User: The target is a FabA-like domain protein from Prevotellaceae: MKLKDNFYTIENATHDADNHVFDVRLNPSHAIYAAHFPDNPITPGACTLQMVGELTEEVAAKPLQLACAKNVKYLAPLTPMATPCPTFALNIRQETNSWLVKAEVKNGEQVFAKLSLVYE
The starting antibody Fv is: VH: QVQLVQSGAEVKKPGASVKVSCKASGYTFTNSYMHWVRQAPGQGLEWMGTISLKSGKTNYAQKFQGRVSMTRDTSTSTVYMELSSLRYEDTAVYYCARALVWTYGGSTFTLGGALHYWGQGTLVTVSS VL: QSVLTQPASVSGSPGQSITISCTGTSSDVGGYIIFSWYQQHPGKAPKLMIYEVLFRASGVSSRFSGSKSGNTASLTISGLQAEDEADYYCFSIDTSGNKVFGGGTKLTVL

Here is the predicted structure of the unmutated complex.
Amino acid sequence: MKLKDNFYTIENATHDADNHVFDVRLNPSHAIYAAHFPDNPITPGACTLQMVGELTEEVAAKPLQLACAKNVKYLAPLTPMATPCPTFALNIRQETNSWLVKAEVKNGEQVFAKLSLVYE
Amino acid sequence: QVQLVQSGAEVKKPGASVKVSCKASGYTFTNSYMHWVRQAPGQGLEWMGTISLKSGKTNYAQKFQGRVSMTRDTSTSTVYMELSSLRYEDTAVYYCARALVWTYGGSTFTLGGALHYWGQGTLVTVSS
Amino acid sequence: QSVLTQPASVSGSPGQSITISCTGTSSDVGGYIIFSWYQQHPGKAPKLMIYEVLFRASGVSSRFSGSKSGNTASLTISGLQAEDEADYYCFSIDTSGNKVFGGGTKLTVL
């Protein structure tokens, strides 16, 4: 099941070599927020992880499967009320049948997550 | 350290009600969510519902709508689950389980729908 | 209704690796995104092993790992030990907010 156009929408995308920057808008009315923490909607880490995979698929133009999560750190709570439009900055390098992805989820100078992933 | 201590085992007749308590000790009571999960003998885990300890808002599994009531008493750090119109198939161990809430900053952490701390369980037996 | 399907049992020998699957059905409207895994020894309360698909809970051996592909989450136990013999449950929240446990998997270490 995709989160794109349901949990979030892409408002802007720029692509330069291996670097891909997506400005996304979170949907604060999404049932995941109510179900996860109804009094304090925080973006679940699993949703952030899936968004990075979906954005990587936009670049690869094909379905991908997460093969390995080398390093995943959630550094601050990403809330749709305080940060409705975070930036997902991805460095994507394709090797033999795999995609190496380093992602940073941020808003200006504030970093919410850093991920190092391998898709195939 | 967080501990959840539940009330003792109960024996009830069909049609009666049972109220199980779960007392939390440790850090902040009101910044978390309490879930109730039951397990019939030899069977799997079954989620019953969630209560916000901050607001008292509840979310019940459809199967239990109309029969379950979850409440909390912030002054005693205690959550209650009451199940009414008991049937033989309600015989189970009833667990409270607390979702963990952490402050982010410098360390790896995440908040999930995970049930991080569990009470010891309360056996409720429904028999005639 | 929301259903998470696990194999009823799996077995392995000490030192081997095993994987337990947890699959949501296509009848679930929003799919499953947030997964956690619980270990339960007989007569004991469940213990959280993996949360948010891939993170180990505090004190959980690095022999345990989690992953996800589509609506299927997987728990992998490497270097299987006798103490790993237990029941294992997945738990998820779908995009409609429904919370559900899988049916459980009994792991036997031979």
């Amino acid at each position: 099941m995709k989160l794109k156009d349901n949990f979030y929408t892409i408002e802007n995308a720029t692509h330069d070599a291996d670097n891909h920057v997506f400005d996304v808008r979170l949907n604060p009315s999404h049932a995941i927020y109510a179900a996860h923490f109804p009094d304090n909607p925080i973006t679940p880490g699993a949703c952030t992880l899936q968004m990075v995979g979906e954005l990587t698929e936009e670049v690869a133009a094909k379905p991908l499967q997460l093969a390995c999560a080398k390093n995943v750190k959630y550094l601050a709570p990403l809330t749709p009320m305080a940060t409705p439009c975070p930036t997902f900055a991805l460095n994507i390098r394709q090797e033999t049948n795999s995609w190496l992805v380093k992602a940073e989820v941020k808003n200006g100078e504030q970093v919410f997550a850093k991920l190092s992933l391998v898709y195939e | 350290q967080v501990q959840l201590v539940q009330s003792g085992a109960e024996v009830k007749k069909p049609g009666a009600s049972v109220k199980v308590s779960c007392k939390a000790s440790g850090y902040t009571f009101t910044n978390s969510y309490m879930h109730w999960v039951r397990q019939a003998p030899g069977q799997g885990l079954e989620w019953m519902g969630t209560i916000s300890l901050k607001s008292g808002k509840t979310n019940y599994a459809q199967k239990f709508q109309g029969r379950v009531s979850m409440t909390r008493d912030t002054s005693t750090s205690t959550v209650y689950m009451e199940l009414s119109s008991l049937r033989y198939e309600d015989t189970a161990v009833y667990y409270c389980a607390r979702a963990l809430v952490w402050t982010y900053g410098g360390s790896t952490f995440t908040l999930g729908g995970a049930l991080h701390y569990w009470g010891q369980g309360t056996l409720v037996t429904v028999s005639s | 209704q929301s259903v998470l399907t696990q194999p009823a049992s799996v077995s392995g020998s000490p030192g081997q690796s095993i994987t337990i699957s947890c699959t949501g059905t296509s009848s679930d409207v929003g799919g499953y995104i947030i997964f956690s895994w619980y270990q339960q020894h007989p007569g004991k309360a469940p213990k959280l092993m993996i949360y948010e698909v891939l993170f180990r809970a505090s004190g959980v051996s690095s022999r345990f790992s989690g992953s996800k592909s589509g609506n299927t989450a997987s728990l992998t136990i490497s270097g299987l030990q006798a103490e790993d013999e237990a029941d294992y449950y997945c738990f998820s929240i779908d995009t409609s907010g429904n919370k559900v446990f899988g049916g459980g998997t009994k792991l036997t270490v031979l």
Where is the site?

Model: HC and LC mark the binder's heavy and light chains, each numbered sequentially; unmarked residues are the target's. The HC meets loops around Phe37, Asp39 and Pro77, while the LC covers the Ala46 helix and the Tyr74 strand. All structures and binding effects here are predictions, not measurements.

User: Would LC G30M make binding worse or better?

Model: Better, by prediction, so it becomes the best design so far. Glycine only grazes Met1, whereas methionine rests against His30, probably adding buried surface.

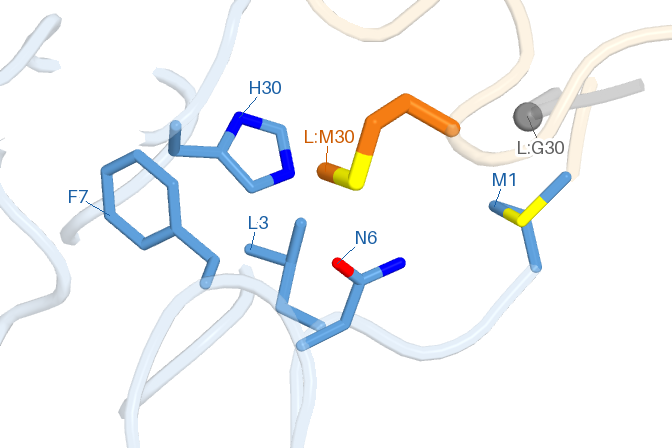
LC G30M near Met1 and His30, with the old residue gray, the new orange and the target blue. Throughout, dashed lines are the polar contacts of just the one model drawn; a bond that most other predictions lack is treated as absent in the text.

User: Does HC Y33G/S52R/Y104N with LC G97S favor or disfavor binding?

Model: It strongly disfavors predicted binding. The edits remove tyrosines lying against Pro38 and Pro77, and both hydroxyls that hydrogen-bond to Asp39. No reliable pose emerges, so the new contacts are unknown.

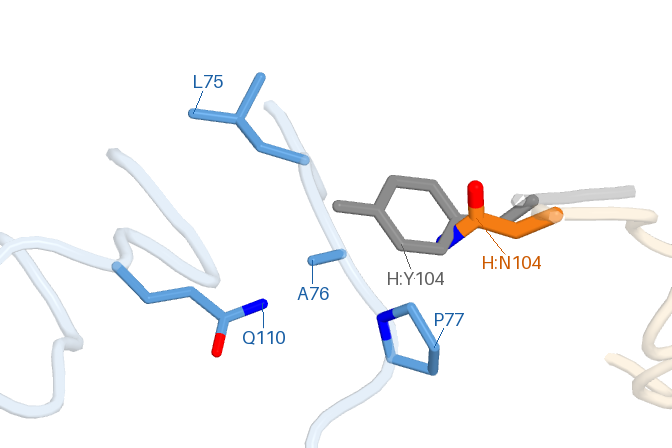
HC Y104N near Ala76 and Pro77.

User: How does HC W102F/F109L with LC M30G/G31D compare with the best design so far?

Model: Its modelled affinity falls far short. HC Phe102 lacks tryptophan's reach to Tyr74 and Leu75, HC Leu109 lets go of Asn40, Ile42 and Pro77, and LC Gly30 gives up His30. Smaller side chains seem to leave these surfaces uncovered.

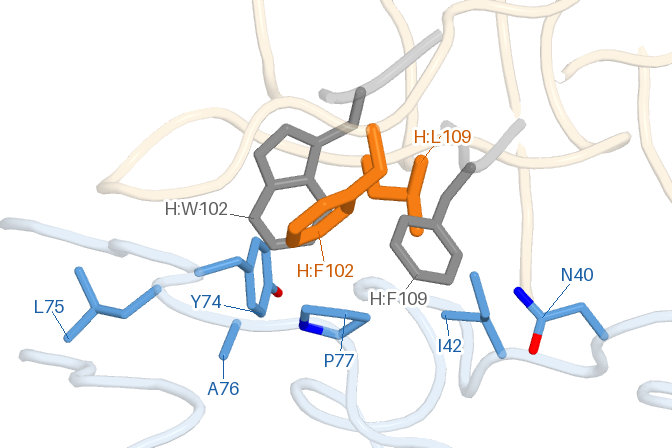
HC W102F/F109L near Ile42, Tyr74 and Pro77.

User: If HC W102Y and LC G31A/I33V/E52L were the only differences, would binding stay the same?

Model: No, it is expected to drop sharply. Beforehand, HC Trp102 spans Tyr74 to Pro77, while LC Ile33 and LC Glu52 hold the helix at Ala46. Both patches may suffer, but the variant's pose is too uncertain to tell.

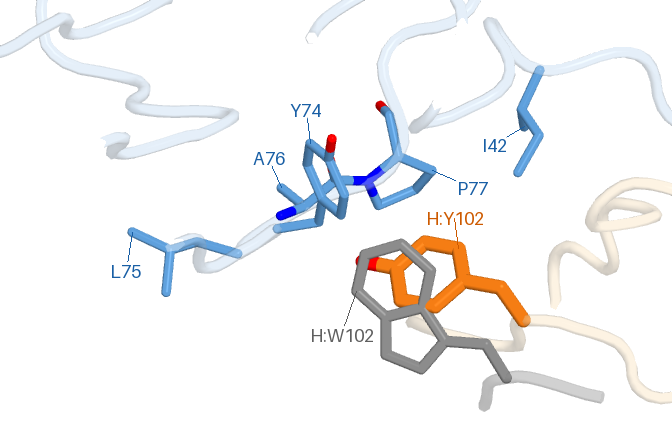
HC W102Y, overlaid on the earlier pose, near Tyr74 and Pro77.

User: Would HC F109L with LC G31D/L54F/I93N bind worse or better?

Model: Far worse, as computed. The edits alter hydrophobic contacts from HC Phe109 to Ile42, LC Leu54 to Leu49, and LC Ile93 to His36. Without a dependable pose, the cause stays open.

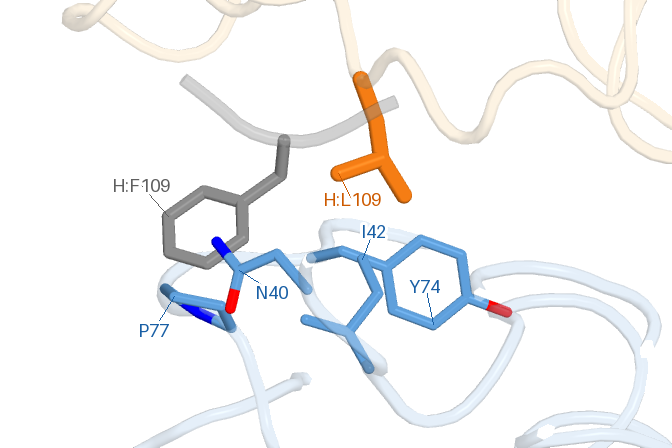
HC F109L, overlaid on the earlier pose, near Ile42 and Pro77.

User: Comment on whether HC Y104Q with LC D94G/S96N/K99Q favors binding.

Model: It favors predicted binding, and all four edits carry forward. HC Gln104 loses tyrosine's contact with Ala76 and Pro77, and the new LC residues merely skim Ala31, Ile32 and Ala35. The pose shifts, with HC Tyr33 meeting Phe37 and hydrogen-bonding to the Pro38 backbone instead of Asp39. The edited residues' own contacts do not explain the gain.

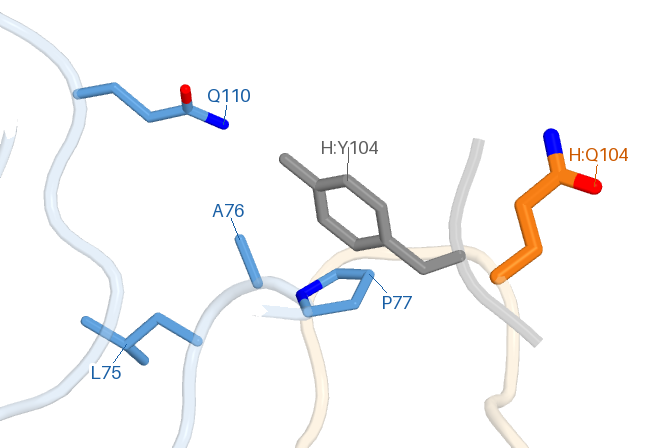
HC Y104Q near Ala76 and Pro77.

User: How does LC F55L compare in affinity?

Model: Its prediction closely matches the best design so far, which stays unchanged. Leucine keeps Tyr74 while neighboring LC Leu54 takes over Val72, suggesting that the aromatic ring is dispensable.

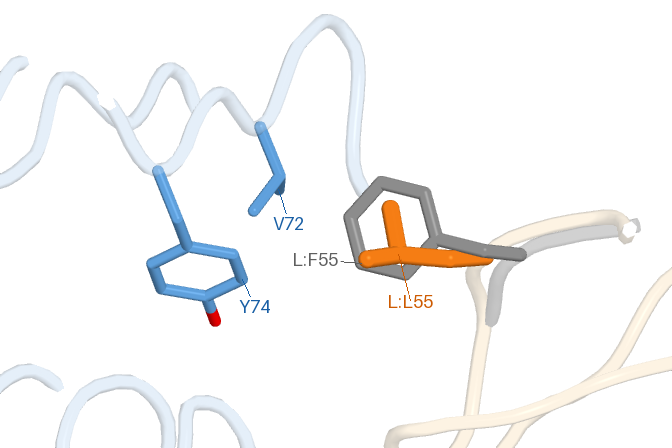
LC F55L beside Val72 and Tyr74.

User: With HC Y33M/K57Y/L111F and LC G97F, would binding remain the same?

Model: No, modelled binding decreases greatly. HC Met33 loses Phe37 and the Pro38 hydrogen bond, and HC Tyr57 cannot keep lysine's salt bridge to Asp39. HC Phe111, like leucine, only brushes the target. New contact between LC Phe97 and Ala31 apparently cannot compensate.

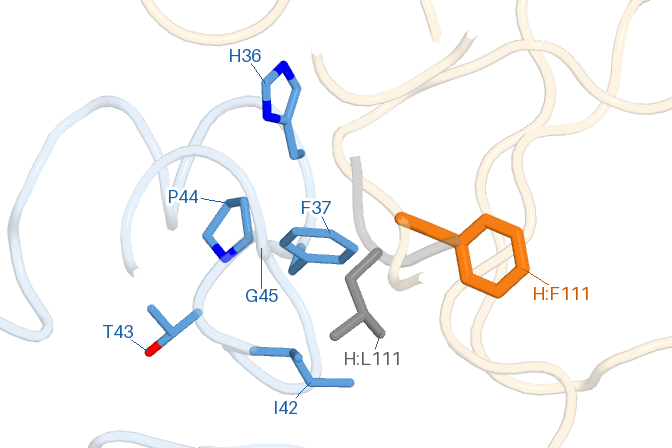
HC L111F near Phe37 and Pro44.

User: Hypothetically, would LC I33Q make binding worse or better?

Model: Much worse, in the prediction. Isoleucine nestles among Leu3, Ala46, Cys47 and Gln50; glutamine keeps only Leu3, and nearby LC Ile34 loses Ala46. A polar amide probably suits this largely nonpolar patch poorly.

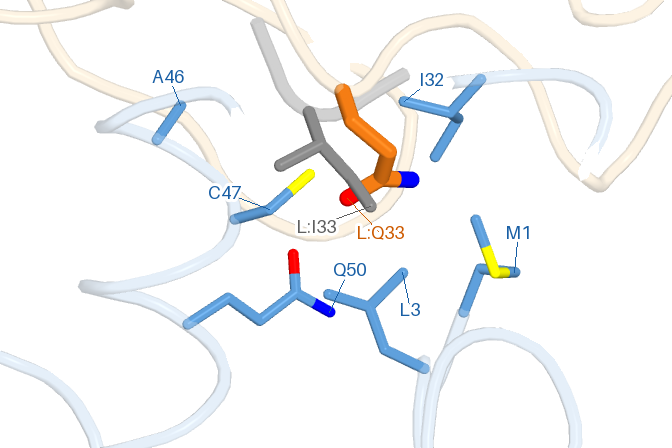
LC I33Q near Leu3, Ala46 and Cys47.

User: Does HC Y33H/K57E/G106D with LC T95K favor or disfavor binding?

Model: It heavily disfavors computed binding. HC Glu57 puts a negative charge beside Asp39, likely turning attraction into repulsion. HC His33 also loses Phe37 and Pro38, and LC Lys95 leaves Met1, so the blame may be shared. HC position 106 makes no lasting contact either way.

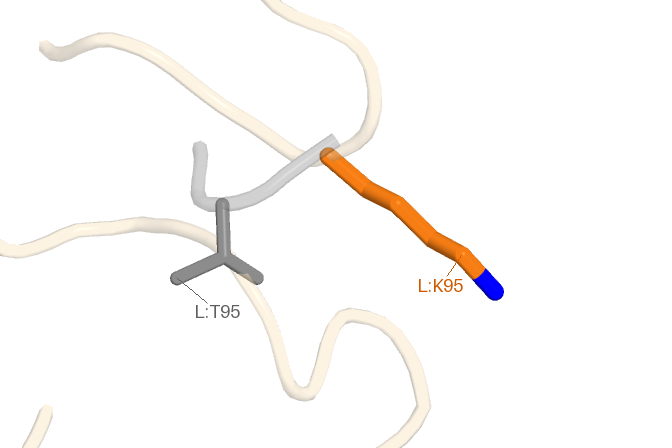
LC T95K, with the old binder overlaid on the new pose and no target residue near enough to draw.

User: How does HC A99G/W102V/T110P with LC F55L compare with the best design so far?

Model: It outperforms that design in predicted affinity and replaces it. HC Pro110 settles against Phe37 and Ile42, where threonine has no stable contact. HC positions 99 and 102 are disengaged before and after, and LC Leu55 retains Val72 and Tyr74. HC Gln104 and HC Phe109 now reach Tyr74, so the edits may jointly reshape CDR-H3.

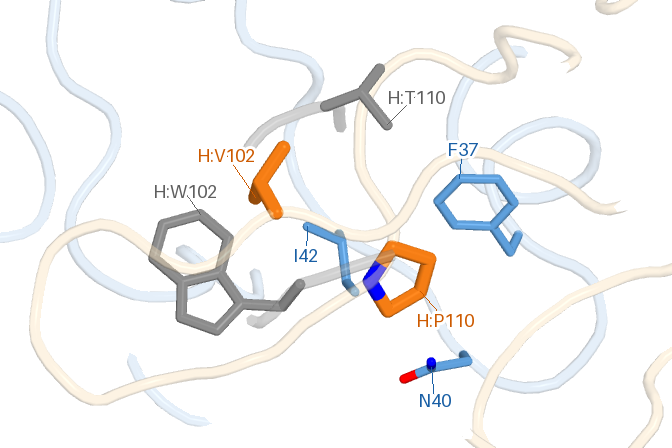
HC T110P/W102V near Phe37 and Ile42, with the old binder overlaid on the new pose.

User: Would binding be unchanged by HC N31Y/Y33F with LC D28L/L54M?

Model: No, a large decrease is predicted. HC Phe33 still covers Phe37 and Pro38 but loses the backbone hydrogen bond, a plausible cost of removing the hydroxyl. However, LC Met54 also trades Ala69 for Val72. The other two positions hardly engage the target.

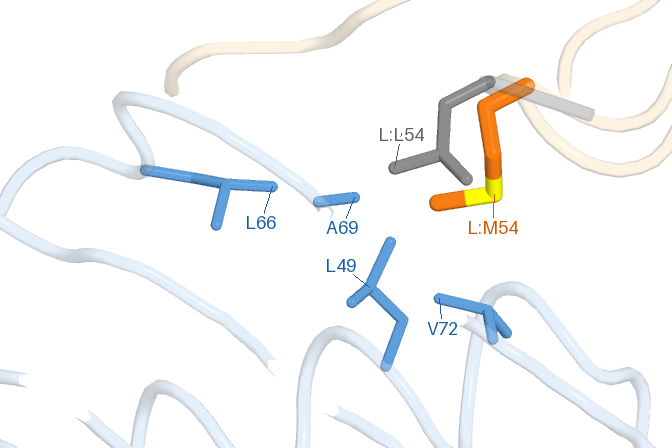
LC L54M near Leu49, Ala69 and Val72.

User: Would HC S107V/P110S with LC M30G/T95S bind worse or better?

Model: Far worse, as modelled. HC Val107 gains Pro77, but HC Ser110 loses Ile42 and only grazes Phe37. LC Gly30 drops a faint Met1 contact, while LC Ser95 changes little. Losing proline's packing and rigidity may contribute.

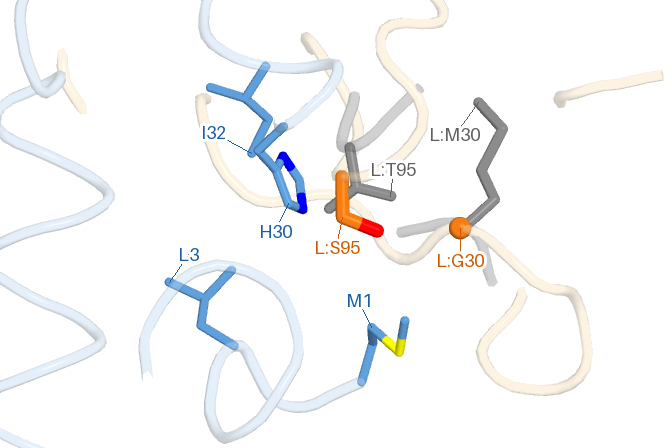
LC T95S/M30G near Met1, His30 and Ile32.

User: Comment on whether HC F109L with LC G31I/I34L/E52L favors binding.

Model: It is predicted to disfavor binding strongly. HC Leu109 loses Tyr74 and Leu75, LC Leu34 loses Pro44, and LC Ile31 finds no partner. LC Leu52 touches Ala46 and Tyr74, but its side chain cannot replace glutamate's hydrogen bonds to the Gly45 and Ala46 backbone.

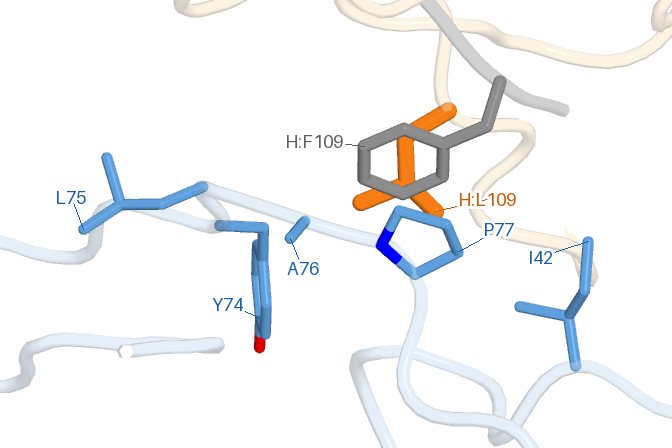
HC F109L near Tyr74, Leu75 and Pro77.

User: How does HC P110W with LC M30I/I33W/I93L compare in affinity?

Model: It falls far short in the prediction. The pose moves, HC Trp110 loses proline's hold on Phe37 and Ile42, and LC Trp33 leaves Leu3, Ala46 and Cys47 for Met1 and Gln50. LC Ile30 and LC Leu93 gain packing, but the tryptophans may be too bulky.

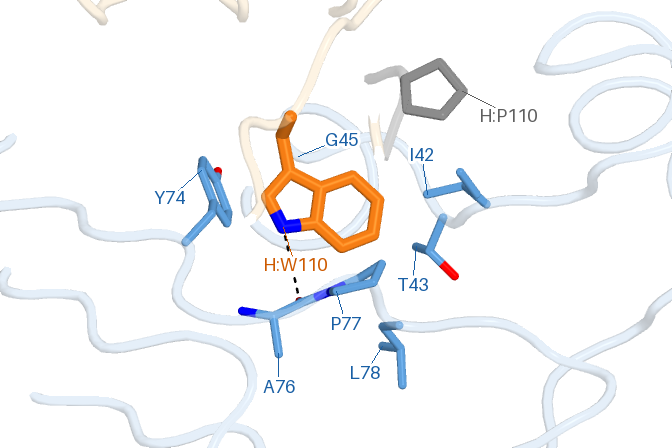
HC P110W near Ile42 and Tyr74, with the old binder overlaid on the new pose.

User: If HC Q104M were the only difference, would binding remain the same?

Model: No, computed binding decreases steeply. Methionine keeps Leu75 but loses Tyr74, as do HC Phe109 and HC Leu111. Glutamine's amide may help organize this version of the loop.

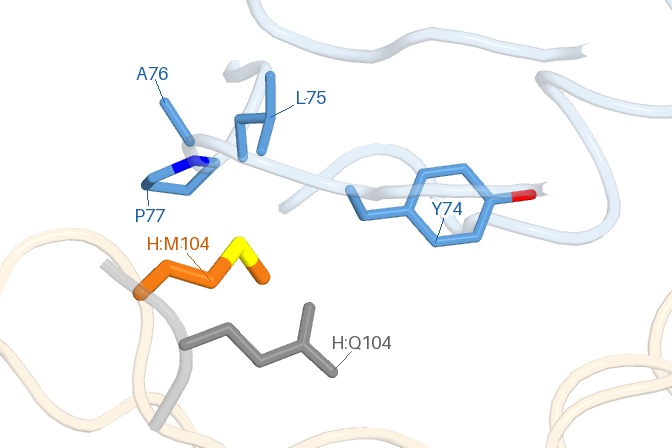
HC Q104M near Tyr74 and Leu75, with the old binder overlaid on the new pose.

User: Which design is best overall, and what does this target want?

Model: The best carries HC A99G/W102V/Y104Q/T110P and LC G30M/F55L/D94G/S96N/K99Q. It is predicted to bind far better than the start, with a confidently modelled interface.
Its sequence is: VH: QVQLVQSGAEVKKPGASVKVSCKASGYTFTNSYMHWVRQAPGQGLEWMGTISLKSGKTNYAQKFQGRVSMTRDTSTSTVYMELSSLRYEDTAVYYCARGLVVTQGGSTFPLGGALHYWGQGTLVTVSS VL: QSVLTQPASVSGSPGQSITISCTGTSSDVMGYIIFSWYQQHPGKAPKLMIYEVLLRASGVSSRFSGSKSGNTASLTISGLQAEDEADYYCFSIGTNGNQVFGGGTKLTVL

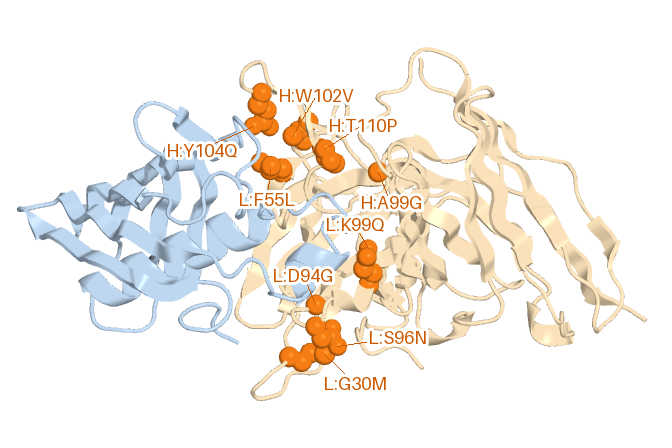
The final complex, with the target pale blue, the binder pale orange and changed side chains as orange spheres.

At the target's helix, the predictions favor aliphatic LC Ile33, LC Ile34 and LC Leu54, with LC Glu52 hydrogen-bonding to the backbone. Along Phe37 to Ile42, they favor HC Tyr33's ring and hydroxyl, positive HC Lys57 and compact HC Pro110. Around Tyr74, they favor polar HC Gln104 and aromatic HC Phe109, with leucine or phenylalanine at LC position 55.

Single edits argue most clearly against glutamine at LC position 33 and methionine at HC position 104. Combined edits suggest, less certainly, avoiding negative charge beside Asp39, lost backbone hydrogen bonds, and tryptophan at HC position 110 or LC position 33.